# Nanobody substitutions against an Actinoallomurus globin

A phenylalanine on the target meets side chains from both CDR1 and CDR3 of the starting nanobody. That target is a globin domain-containing protein from Actinoallomurus. All structures and binding effects here are computed estimates awaiting experimental confirmation.

Target: MDAQRLKDNFAQVADHGMEVADYFYADLFQGNPGYRSLFPASMARQQKVLLEALAQIVAWVDNTEELVPYLQQLGRRHQGFGITAEHYAEVGGSLIATLRYFSGDSWSPELEKDWAAAYGVVSEVMLTAGSEG

Starting nanobody: QVQLVESGGGLVQAGGSLRLSCAASGATSSLVLVTWFRQAPGKEREFVAAVNLRSGTTTYLPSVKGRFTISRDNAKNTVYLQMSSLKPEDTAVYYCGGDSLRGGIFRPEPEYWGQGTQVTVSS

Computed backbone of the complex, before any changes:
């Protein structure tokens, strides 16, 4: 996994601003209509919080001393809200679809493999922390 | 807006028990998750236990599982942390945190915090 490649790609994608979060949630809810009940009627705060979380994770993707405790906090919170392994899998799919959409011509099989690997590690840390309680 | 107030802390001998309370007021019908944290001197705040106010699902830090029990009294808008078999390493300021769906699930920390209650376990 190439940390700098992920950071560069995310910086490019993030330049699109809140459209990124709009696309992500549209994709997620289209594929998973029942997930809408996990979120409030107004999505503005959810979109902001999503982008902040993604930015933080990417910033620490090569800094496990900071990243792991952060992910463990998120995982325990997610389990408290009732988030399951299936939810993490569907979120990962929509996240990668979103990154691909906004990357355009800069998207490659190598970049997709790196994002999939990064998400796999991130989701496993969160799932493990939640299931420990 | 929700306000959280902890109570029930104090000094207790090792092996003893305490029950902490987290009383919620304000827009309490919006709360979905209540979480207990603790912070020992010189350490970062750590998760202890959580309860989902709608499903009743509970989650525990592994080192307290079997010794601590989180519970709720919806009529009193209060969440309890029953602590048993207390050890000196349980000494900390204990905080309750609260969350609604409005705060978002991608946040690492609770939307609302109490002021904390000191628990001191002597040997």
């Amino acid at each position: 996994m190439d940390a700098q490649r992920l950071k560069d790609n995310f910086a490019q994608v993030a330049d699109h601003g809140m459209e990124v979060a709009d696309y992500f949630y549209a994709d997620l809810f289209q594929g998973n209509p029942g997930y809408r009940s996990l979120f409030p009627a107004s999505m503005a705060r959810q979109q902001k919080v999503l982008l902040e979380a993604l930015a933080q994770i990417v910033a620490w993707v090569d800094n496990t001393e900071e990243l792991v405790p952060y992910l463990q906090q998120l995982g325990r919170r997610h389990q408290g809200f009732g988030i399951t392994a299936e939810h993490y899998a569907e979120v990962g799919g929509s996240l990668i679809a979103t990154l691909r959409y906004f990357s355009g011509d800069s998207w490659s099989p190598e970049l997709e493999k790196d994002w999939a690997a990064a998400y796999g590690v991130v989701s496993e840390v969160m799932l493990t922390a939640g299931s420990e309680g | 807006q929700v306000q959280l107030v902890e109570s029930g802390g104090g000094l207790v001998q090792a092996g003893g028990s305490l029950r902490l309370s987290c009383a919620a007021s304000g827009a309490t019908s919006s709360l979905v998750l209540v979480t207990w944290f603790r912070q020992a001197p010189g350490k970062e705040r750590e998760f202890v236990a959580a309860v989902n106010l709608r499903s009743g699902t509970t989650t525990y830090l592994p080192s307290v599982k079997g010794r601590f029990t989180i519970s709720r009294d919806n009529a009193k808008n209060t969440v309890y942390l029953q602590m048993s078999s207390l050890k000196p390493e349980d000494t900390a300021v204990y905080y309750c945190g609260g969350d609604s769906l409005r705060g978002g699930i991608f946040r690492p920390e609770p939307e609302y915090w109490g002021q904390g209650t000191q628990v001191t376990v002597s040997s």

Numbering runs sequentially along each chain, without an antibody scheme. Substituted residues belong to the nanobody, and the residues they touch to the target. Each variant is built from and compared with the incumbent, the best design so far.

## Arg107→Lys/Pro108→Leu/Pro110→Arg

Q: In CDR3, Arg107 touches Val49, hydrogen-bonds through its backbone to Arg77 and lies near the like-charged Arg45. Pro108 touches Tyr70, and Pro110 grazes Arg77. Do these substitutions strengthen predicted binding?

A: No, it gets much weaker, and the incumbent stays. No reliable pose emerges to explain why. Keeping one positive charge and adding another beside the target's arginines may be costly.

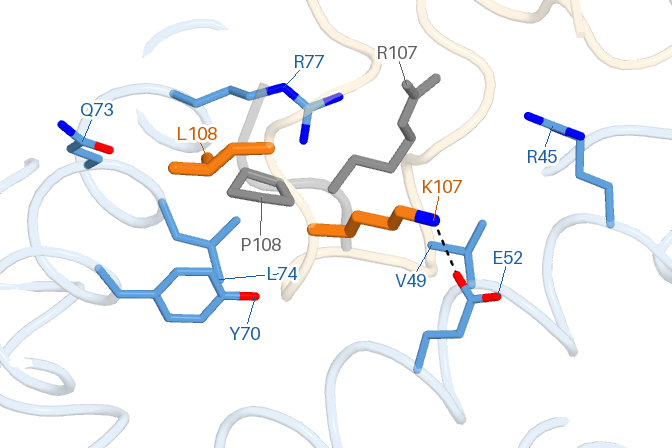
Arg107→Lys/Pro108→Leu near Arg45, Val49 and Tyr70, with old side chains gray, new ones orange and target residues blue. In every panel, a dashed line is a polar contact in that particular model; the text goes by what most predictions agree on, which may be fewer bonds.

## Leu33→Ser/Gly103→Arg/Ile105→Val

Q: Leu33 in CDR1 rests on Gly80 and Phe81. In CDR3, Gly103 skims Arg45, Gln46 and Val49, while Ile105 contacts Phe39, Phe81 and Ile83 and bonds through its backbone to His78. Would this swap be an upgrade?

A: No, a large predicted downgrade, so it is dropped. The pose is too uncertain to interpret, though trimming two hydrophobic side chains and adding charge near Arg45 could each contribute.

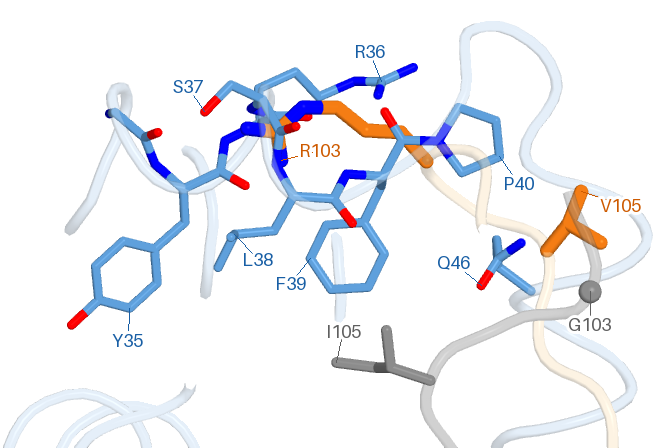
Gly103→Arg/Ile105→Val laid onto the incumbent's pose, near Leu38, Phe39 and Gln46.

## Val32→Tyr/Pro108→Leu

Q: Val32 in CDR1 touches Phe81, and Pro108 touches Tyr70. Is complex formation favoured or disfavoured by this pair?

A: Favoured in the prediction, making this the incumbent. Tyr32 keeps the Phe81 contact, while Leu108 spans Tyr70, Gln73 and Leu74. Elsewhere, nanobody Phe106 reaches Tyr25. Leucine plausibly covers this helical patch better, although the credit may be shared with Tyr32.

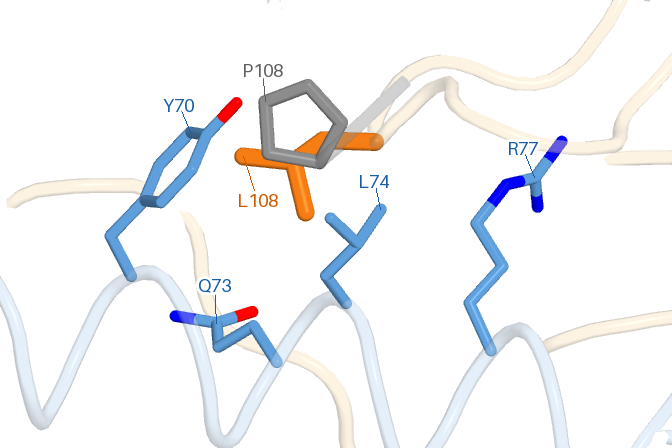
Pro108→Leu beside Tyr70, Gln73 and Leu74.

## Arg107→Ser

Q: Arg107 lies against Val49, close to Arg45, with its backbone bonded to Arg77. In what direction, if any, would serine move binding?

A: Upward, by prediction, and the variant becomes the incumbent. Ser107 keeps the Val49 and Arg77 contacts, and nanobody Glu109 gains a backbone hydrogen bond to Arg45. Relief of charge repulsion is the likely reason.

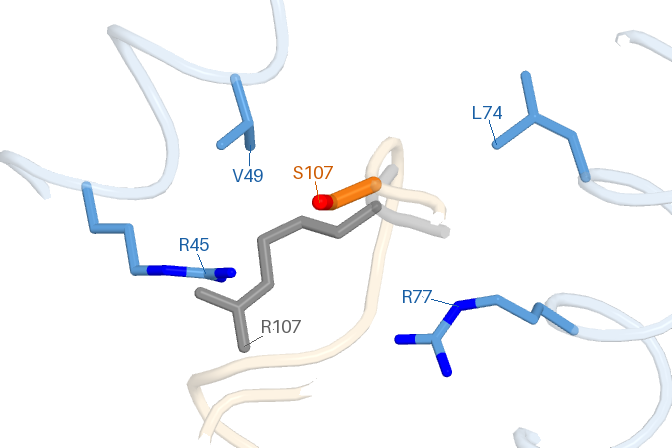
Arg107→Ser near Arg45, Val49 and Arg77.

## Ile105→Pro

Q: Ile105 nestles against Phe39, Phe81 and Ile83. Rate proline here: helps, hurts, or neutral?

A: It hurts predicted binding badly and is discarded. Pro105 meets His78 and Phe81 but loses Phe39 and Ile83. The pose shifts, and framework Phe47 of the nanobody leaves Gln73 and Arg77. Proline's rigid ring probably distorts the loop.

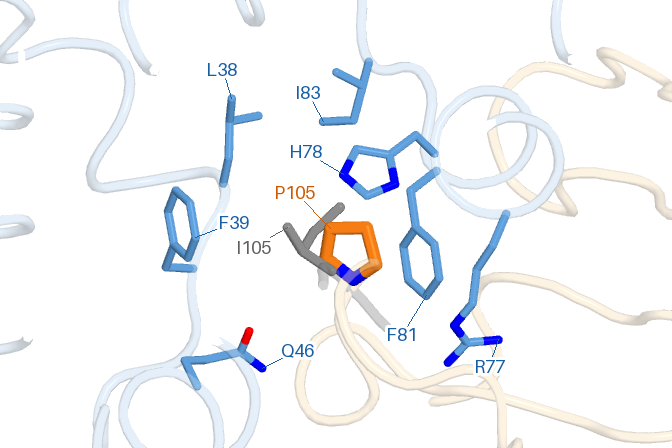
Ile105→Pro among Phe39, His78, Phe81 and Ile83.

## Thr59→Glu/Ile105→Phe/Phe106→Ile

Q: Thr59 in CDR2 touches Arg76, Gln79 and Gly133, and Ile105 sits in the Phe81 cluster. Phe106 contacts Tyr25, Val49 and Leu50, with a backbone bond to His78. Is this variant predicted to be the better binder?

A: No, predicted far worse, so the incumbent holds. Glu59 retains only Gln79. Phe105 moves to Val49 and Leu50, Ile106 moves to Arg77 and Phe81, and neighbouring backbone bonds to Arg45 and Arg77 vanish. The side chains roughly trade places, suggesting that hydrophobicity alone does not preserve the loop's fit.

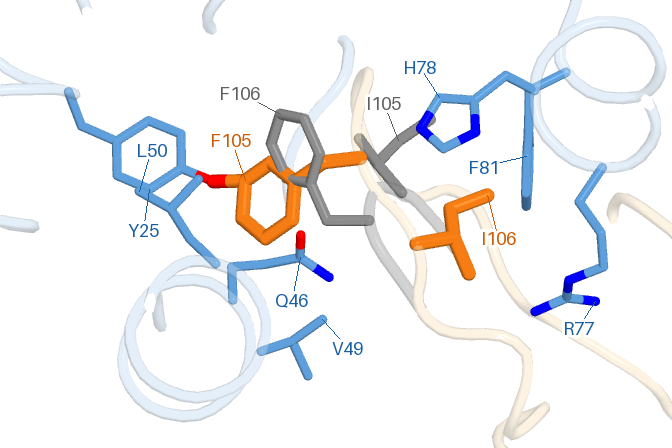
Ile105→Phe/Phe106→Ile near Val49, Leu50 and Phe81.

## Thr58→Leu/Ile105→Thr

Q: Thr58 in CDR2 just brushes Gly133, while Ile105 contacts Phe39, Phe81 and Ile83. Does this pair strengthen binding?

A: No, predicted binding stays about the same, and neither substitution is kept. Leu58 remains peripheral. Thr105 holds Phe81 and hydrogen-bonds to Gln46 and, through its backbone, His78. Those polar contacts may offset the lost hydrophobic ones.

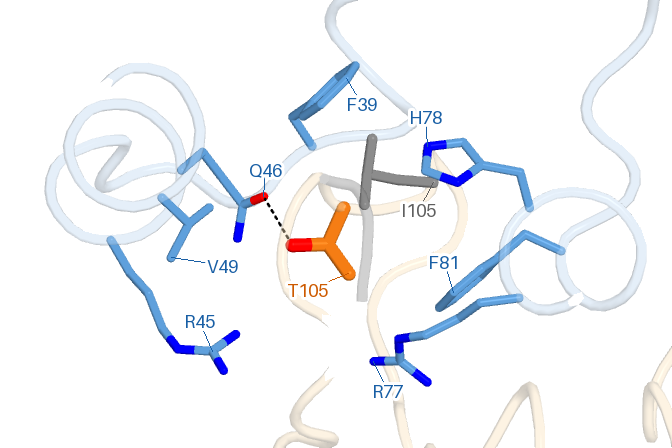
Ile105→Thr near Gln46, His78 and Phe81.

## Thr35→Val/Leu108→Ser

Q: Thr35 in CDR1 grazes Arg77, and Leu108 covers Tyr70, Gln73 and Leu74. Suppose someone swapped in valine and serine. Would that be an upgrade?

A: No, a predicted downgrade, leaving the incumbent in place. Val35 still only grazes Arg77, while Ser108 hardly reaches Tyr70, Leu74 and Arg77. Losing leucine's nonpolar bulk is the likelier cause.

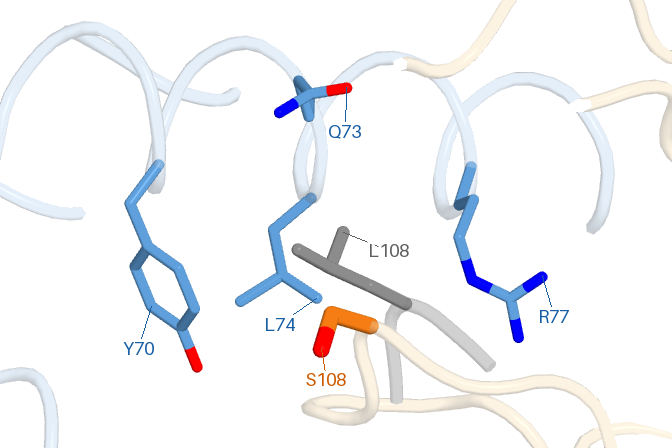
Leu108→Ser beside Tyr70, Gln73 and Leu74.

## Thr59→Val/Asp99→Glu/Gly104→Arg

Q: Thr59 contacts Arg76, Gln79 and Gly133. In CDR3, Asp99 forms a salt bridge with Arg77 and touches Phe81, and the Gly104 backbone bonds to Arg77. Is complex formation favoured or disfavoured by these substitutions?

A: Disfavoured in the model, so they are dropped. Glu99 preserves the salt bridge, and Val59 settles on Gln79 and Gly130. Arg104 presses against Arg45, which loses its bond to nanobody Gly103. Repulsion may outweigh new CDR2 backbone bonds to Ser131 and Gly133.

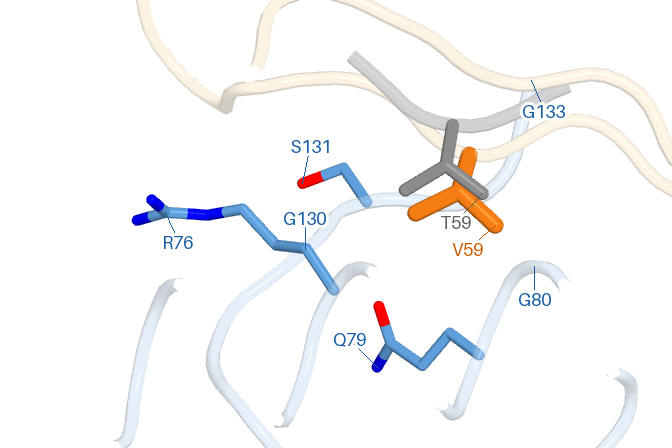
Thr59→Val near Arg76, Gln79 and Gly130.

## Leu33→Gln/Thr59→Asn

Q: Leu33 lies on Gly80 and Phe81, and Thr59 on Arg76, Gln79 and Gly133. In what direction, if any, would two amide side chains move binding?

A: Sharply downward in the prediction, and the incumbent stays. Gln33 keeps the same neighbours, Asn59 loses Gln79, and nanobody Lys65 loses its bond to Gly133. Phe81 may prefer a nonpolar partner at 33, but these modest contact changes do not explain so large a drop.

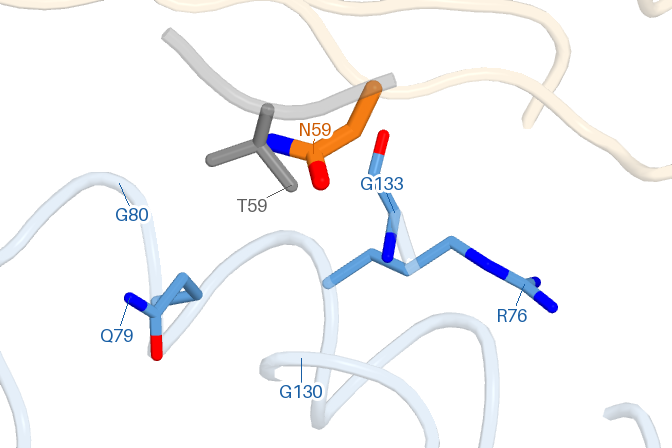
Thr59→Asn near Arg76, Gln79 and Gly133.

## Phe106→Gly/Leu108→Pro

Q: Phe106 contacts Tyr25, Val49 and Leu50, and Leu108 contacts Tyr70, Gln73 and Leu74. Rate this pair: helps, hurts, or neutral?

A: It hurts predicted binding and is not kept. Gly106 retains only the backbone bond to His78. Pro108 touches Tyr70 and gains a backbone bond to Gln73 but loses Leu74. Both patches are less covered, which probably accounts for the loss.

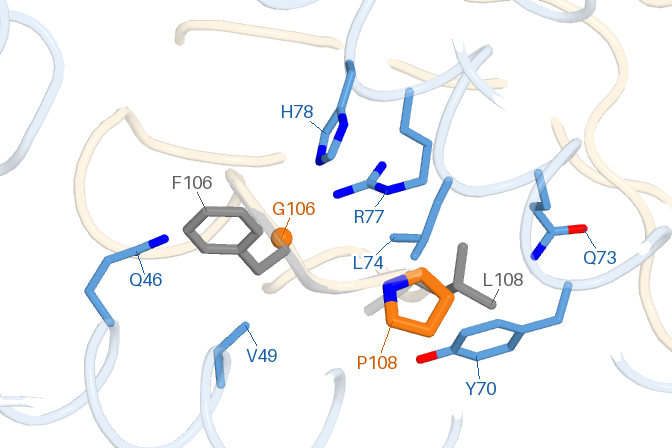
Phe106→Gly/Leu108→Pro near Val49, Tyr70 and His78.

## Phe106→Pro/Leu108→Pro

Q: Phe106 again starts against Tyr25, Val49 and Leu50, and Leu108 against Tyr70, Gln73 and Leu74. Is the double proline variant predicted to be the better binder?

A: No, predicted far worse, and it is set aside. Pro106 touches His78 and Phe81 without the His78 hydrogen bond, and Pro108 touches Tyr70 and Leu74. Only position 106 differs from the previous variant, so proline appears costlier there than glycine, perhaps because it lacks a backbone NH.

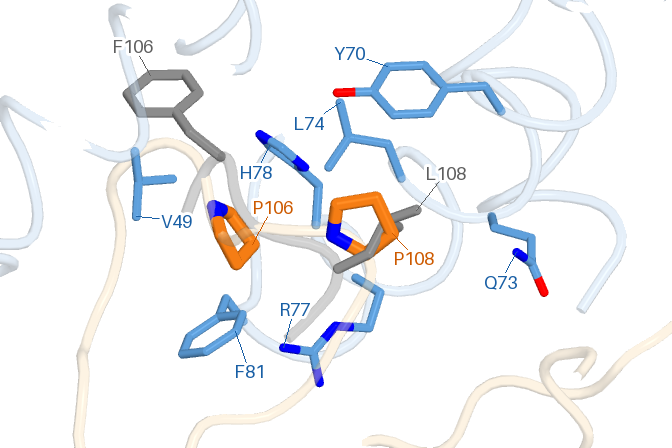
Phe106→Pro/Leu108→Pro near Tyr70, His78 and Phe81.

## Ser100→Thr/Phe106→Asp

Q: Ser100 in CDR3 has no lasting target contact. Phe106 touches Tyr25, Val49 and Leu50 and bonds through its backbone to His78. Does this pair strengthen predicted binding?

A: Yes, it strengthens it, giving a new incumbent. Asp106 hydrogen-bonds to Gln46 and His78 while still touching Val49 and Leu50, and nanobody Ile105 gains backbone bonds to Gln46 and His78 too. Thr100 merely brushes Phe81. A short carboxylate seems to suit the polar groups in this pocket, though its effect is not isolated.

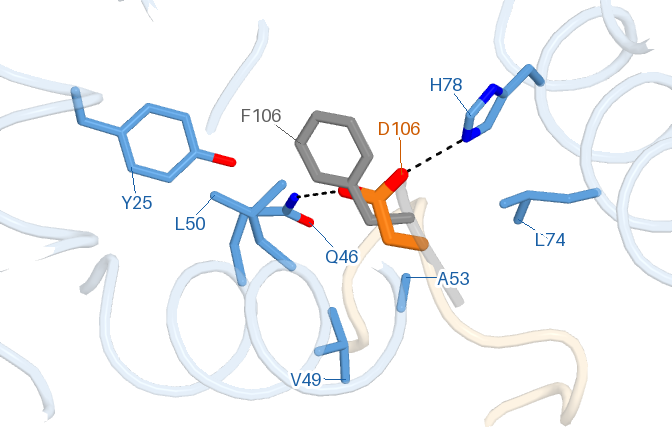
Phe106→Asp among Gln46, Val49, Leu50 and His78.

## Asp106→Asn/Leu108→Pro

Q: Asp106 bonds to Gln46 and His78 and touches Val49 and Leu50, while Leu108 covers the Tyr70 patch. Would asparagine and proline be an upgrade?

A: No, a steep predicted downgrade, so the incumbent remains. Asn106 keeps His78 and Val49 but loses Gln46 and Leu50. Pro108 has only a backbone bond to Gln73. The missing charge may matter, but every return to Pro108 accompanies a loss, so the causes cannot be separated.

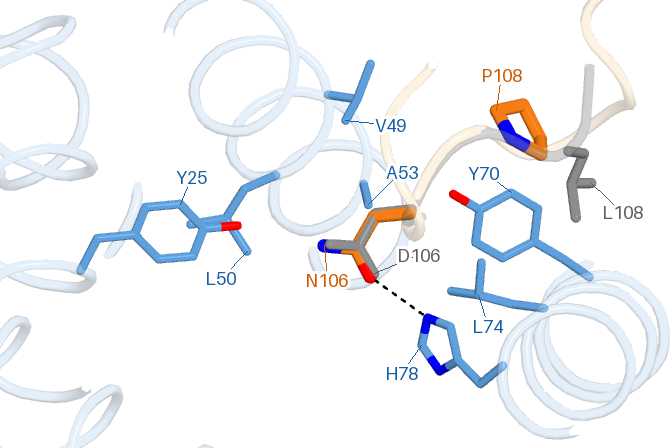
Asp106→Asn/Leu108→Pro near Val49, Tyr70 and His78.

## Ser30→Asp/Ser55→Glu/Thr58→Lys

Q: Ser30 in CDR1 and Ser55 in CDR2 make no persistent target contact, and Thr58 grazes Gly133. Is complex formation favoured or disfavoured by charging all three?

A: Favoured, by prediction, and this becomes the incumbent. Glu55 only skims Gly82, while Asp30 and Lys58 have no steady partner. The contacts do not explain the gain.

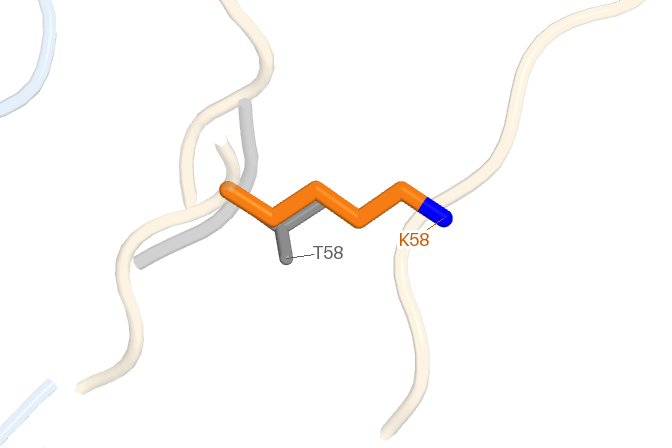
Thr58→Lys, with no target residue close enough to be drawn.

## Arg102→Ala/Asp106→Glu

Q: Arg102 in CDR3 brushes Pro40. Asp106 bonds to Gln46 and His78 beside Val49 and Leu50. In what direction, if any, would this pair move binding?

A: Far downward in the prediction, so the incumbent stands. Ala102 gains a backbone bond to Leu38 and touches Phe39 and Phe81. Glu106 keeps its other partners but loses Gln46, and the backbone bonds from nanobody Gly103 to Arg45 and Ile105 to His78 disappear. The longer acid may displace the loop, though Ala102 could also be responsible.

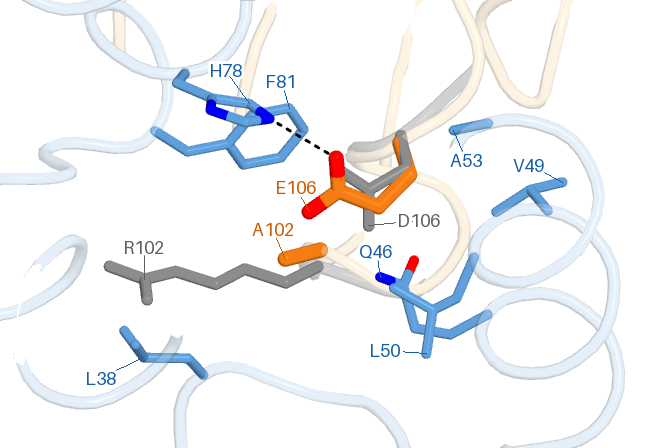
Arg102→Ala/Asp106→Glu near Leu38, Gln46, His78 and Phe81.

## The final design

The best design carries Ser30→Asp/Val32→Tyr/Ser55→Glu/Thr58→Lys/Ser100→Thr/Phe106→Asp/Arg107→Ser/Pro108→Leu. It is predicted to bind far better than the start, with a confidently modelled interface.

Final nanobody: QVQLVESGGGLVQAGGSLRLSCAASGATSDLYLVTWFRQAPGKEREFVAAVNLREGTKTYLPSVKGRFTISRDNAKNTVYLQMSSLKPEDTAVYYCGGDTLRGGIDSLEPEYWGQGTQVTVSS

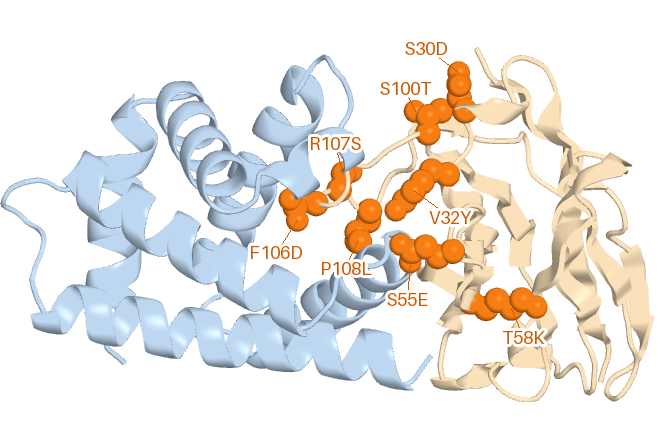
The final complex, with the target pale blue, the nanobody pale orange and side chains that differ from the start as orange spheres.

## What this target wants

The predictions favour an interface carried mainly by CDR3: a short acid at 106 for target Gln46 and His78, a small neutral residue at 107 near Arg45, and leucine at 108 across Tyr70, Gln73 and Leu74. Nanobody Asp99 pairs with Arg77. Target Phe81 is surrounded by the nanobody's largely nonpolar Tyr32, Leu33 and Ile105, although threonine appears tolerable at 105. In CDR2, Asn52 bonds to Gly80 and Thr59 rests on Gln79, and no variant replacing Thr59 improves.

The predictions disfavour positive charge near target Arg45 and proline at nanobody positions 105 or 106. They also caution against shrinking Leu108, making position 33 polar, or replacing Asp106 with asparagine or glutamate. Only Arg107→Ser and Ile105→Pro are tested alone, so the other preferences are less certain.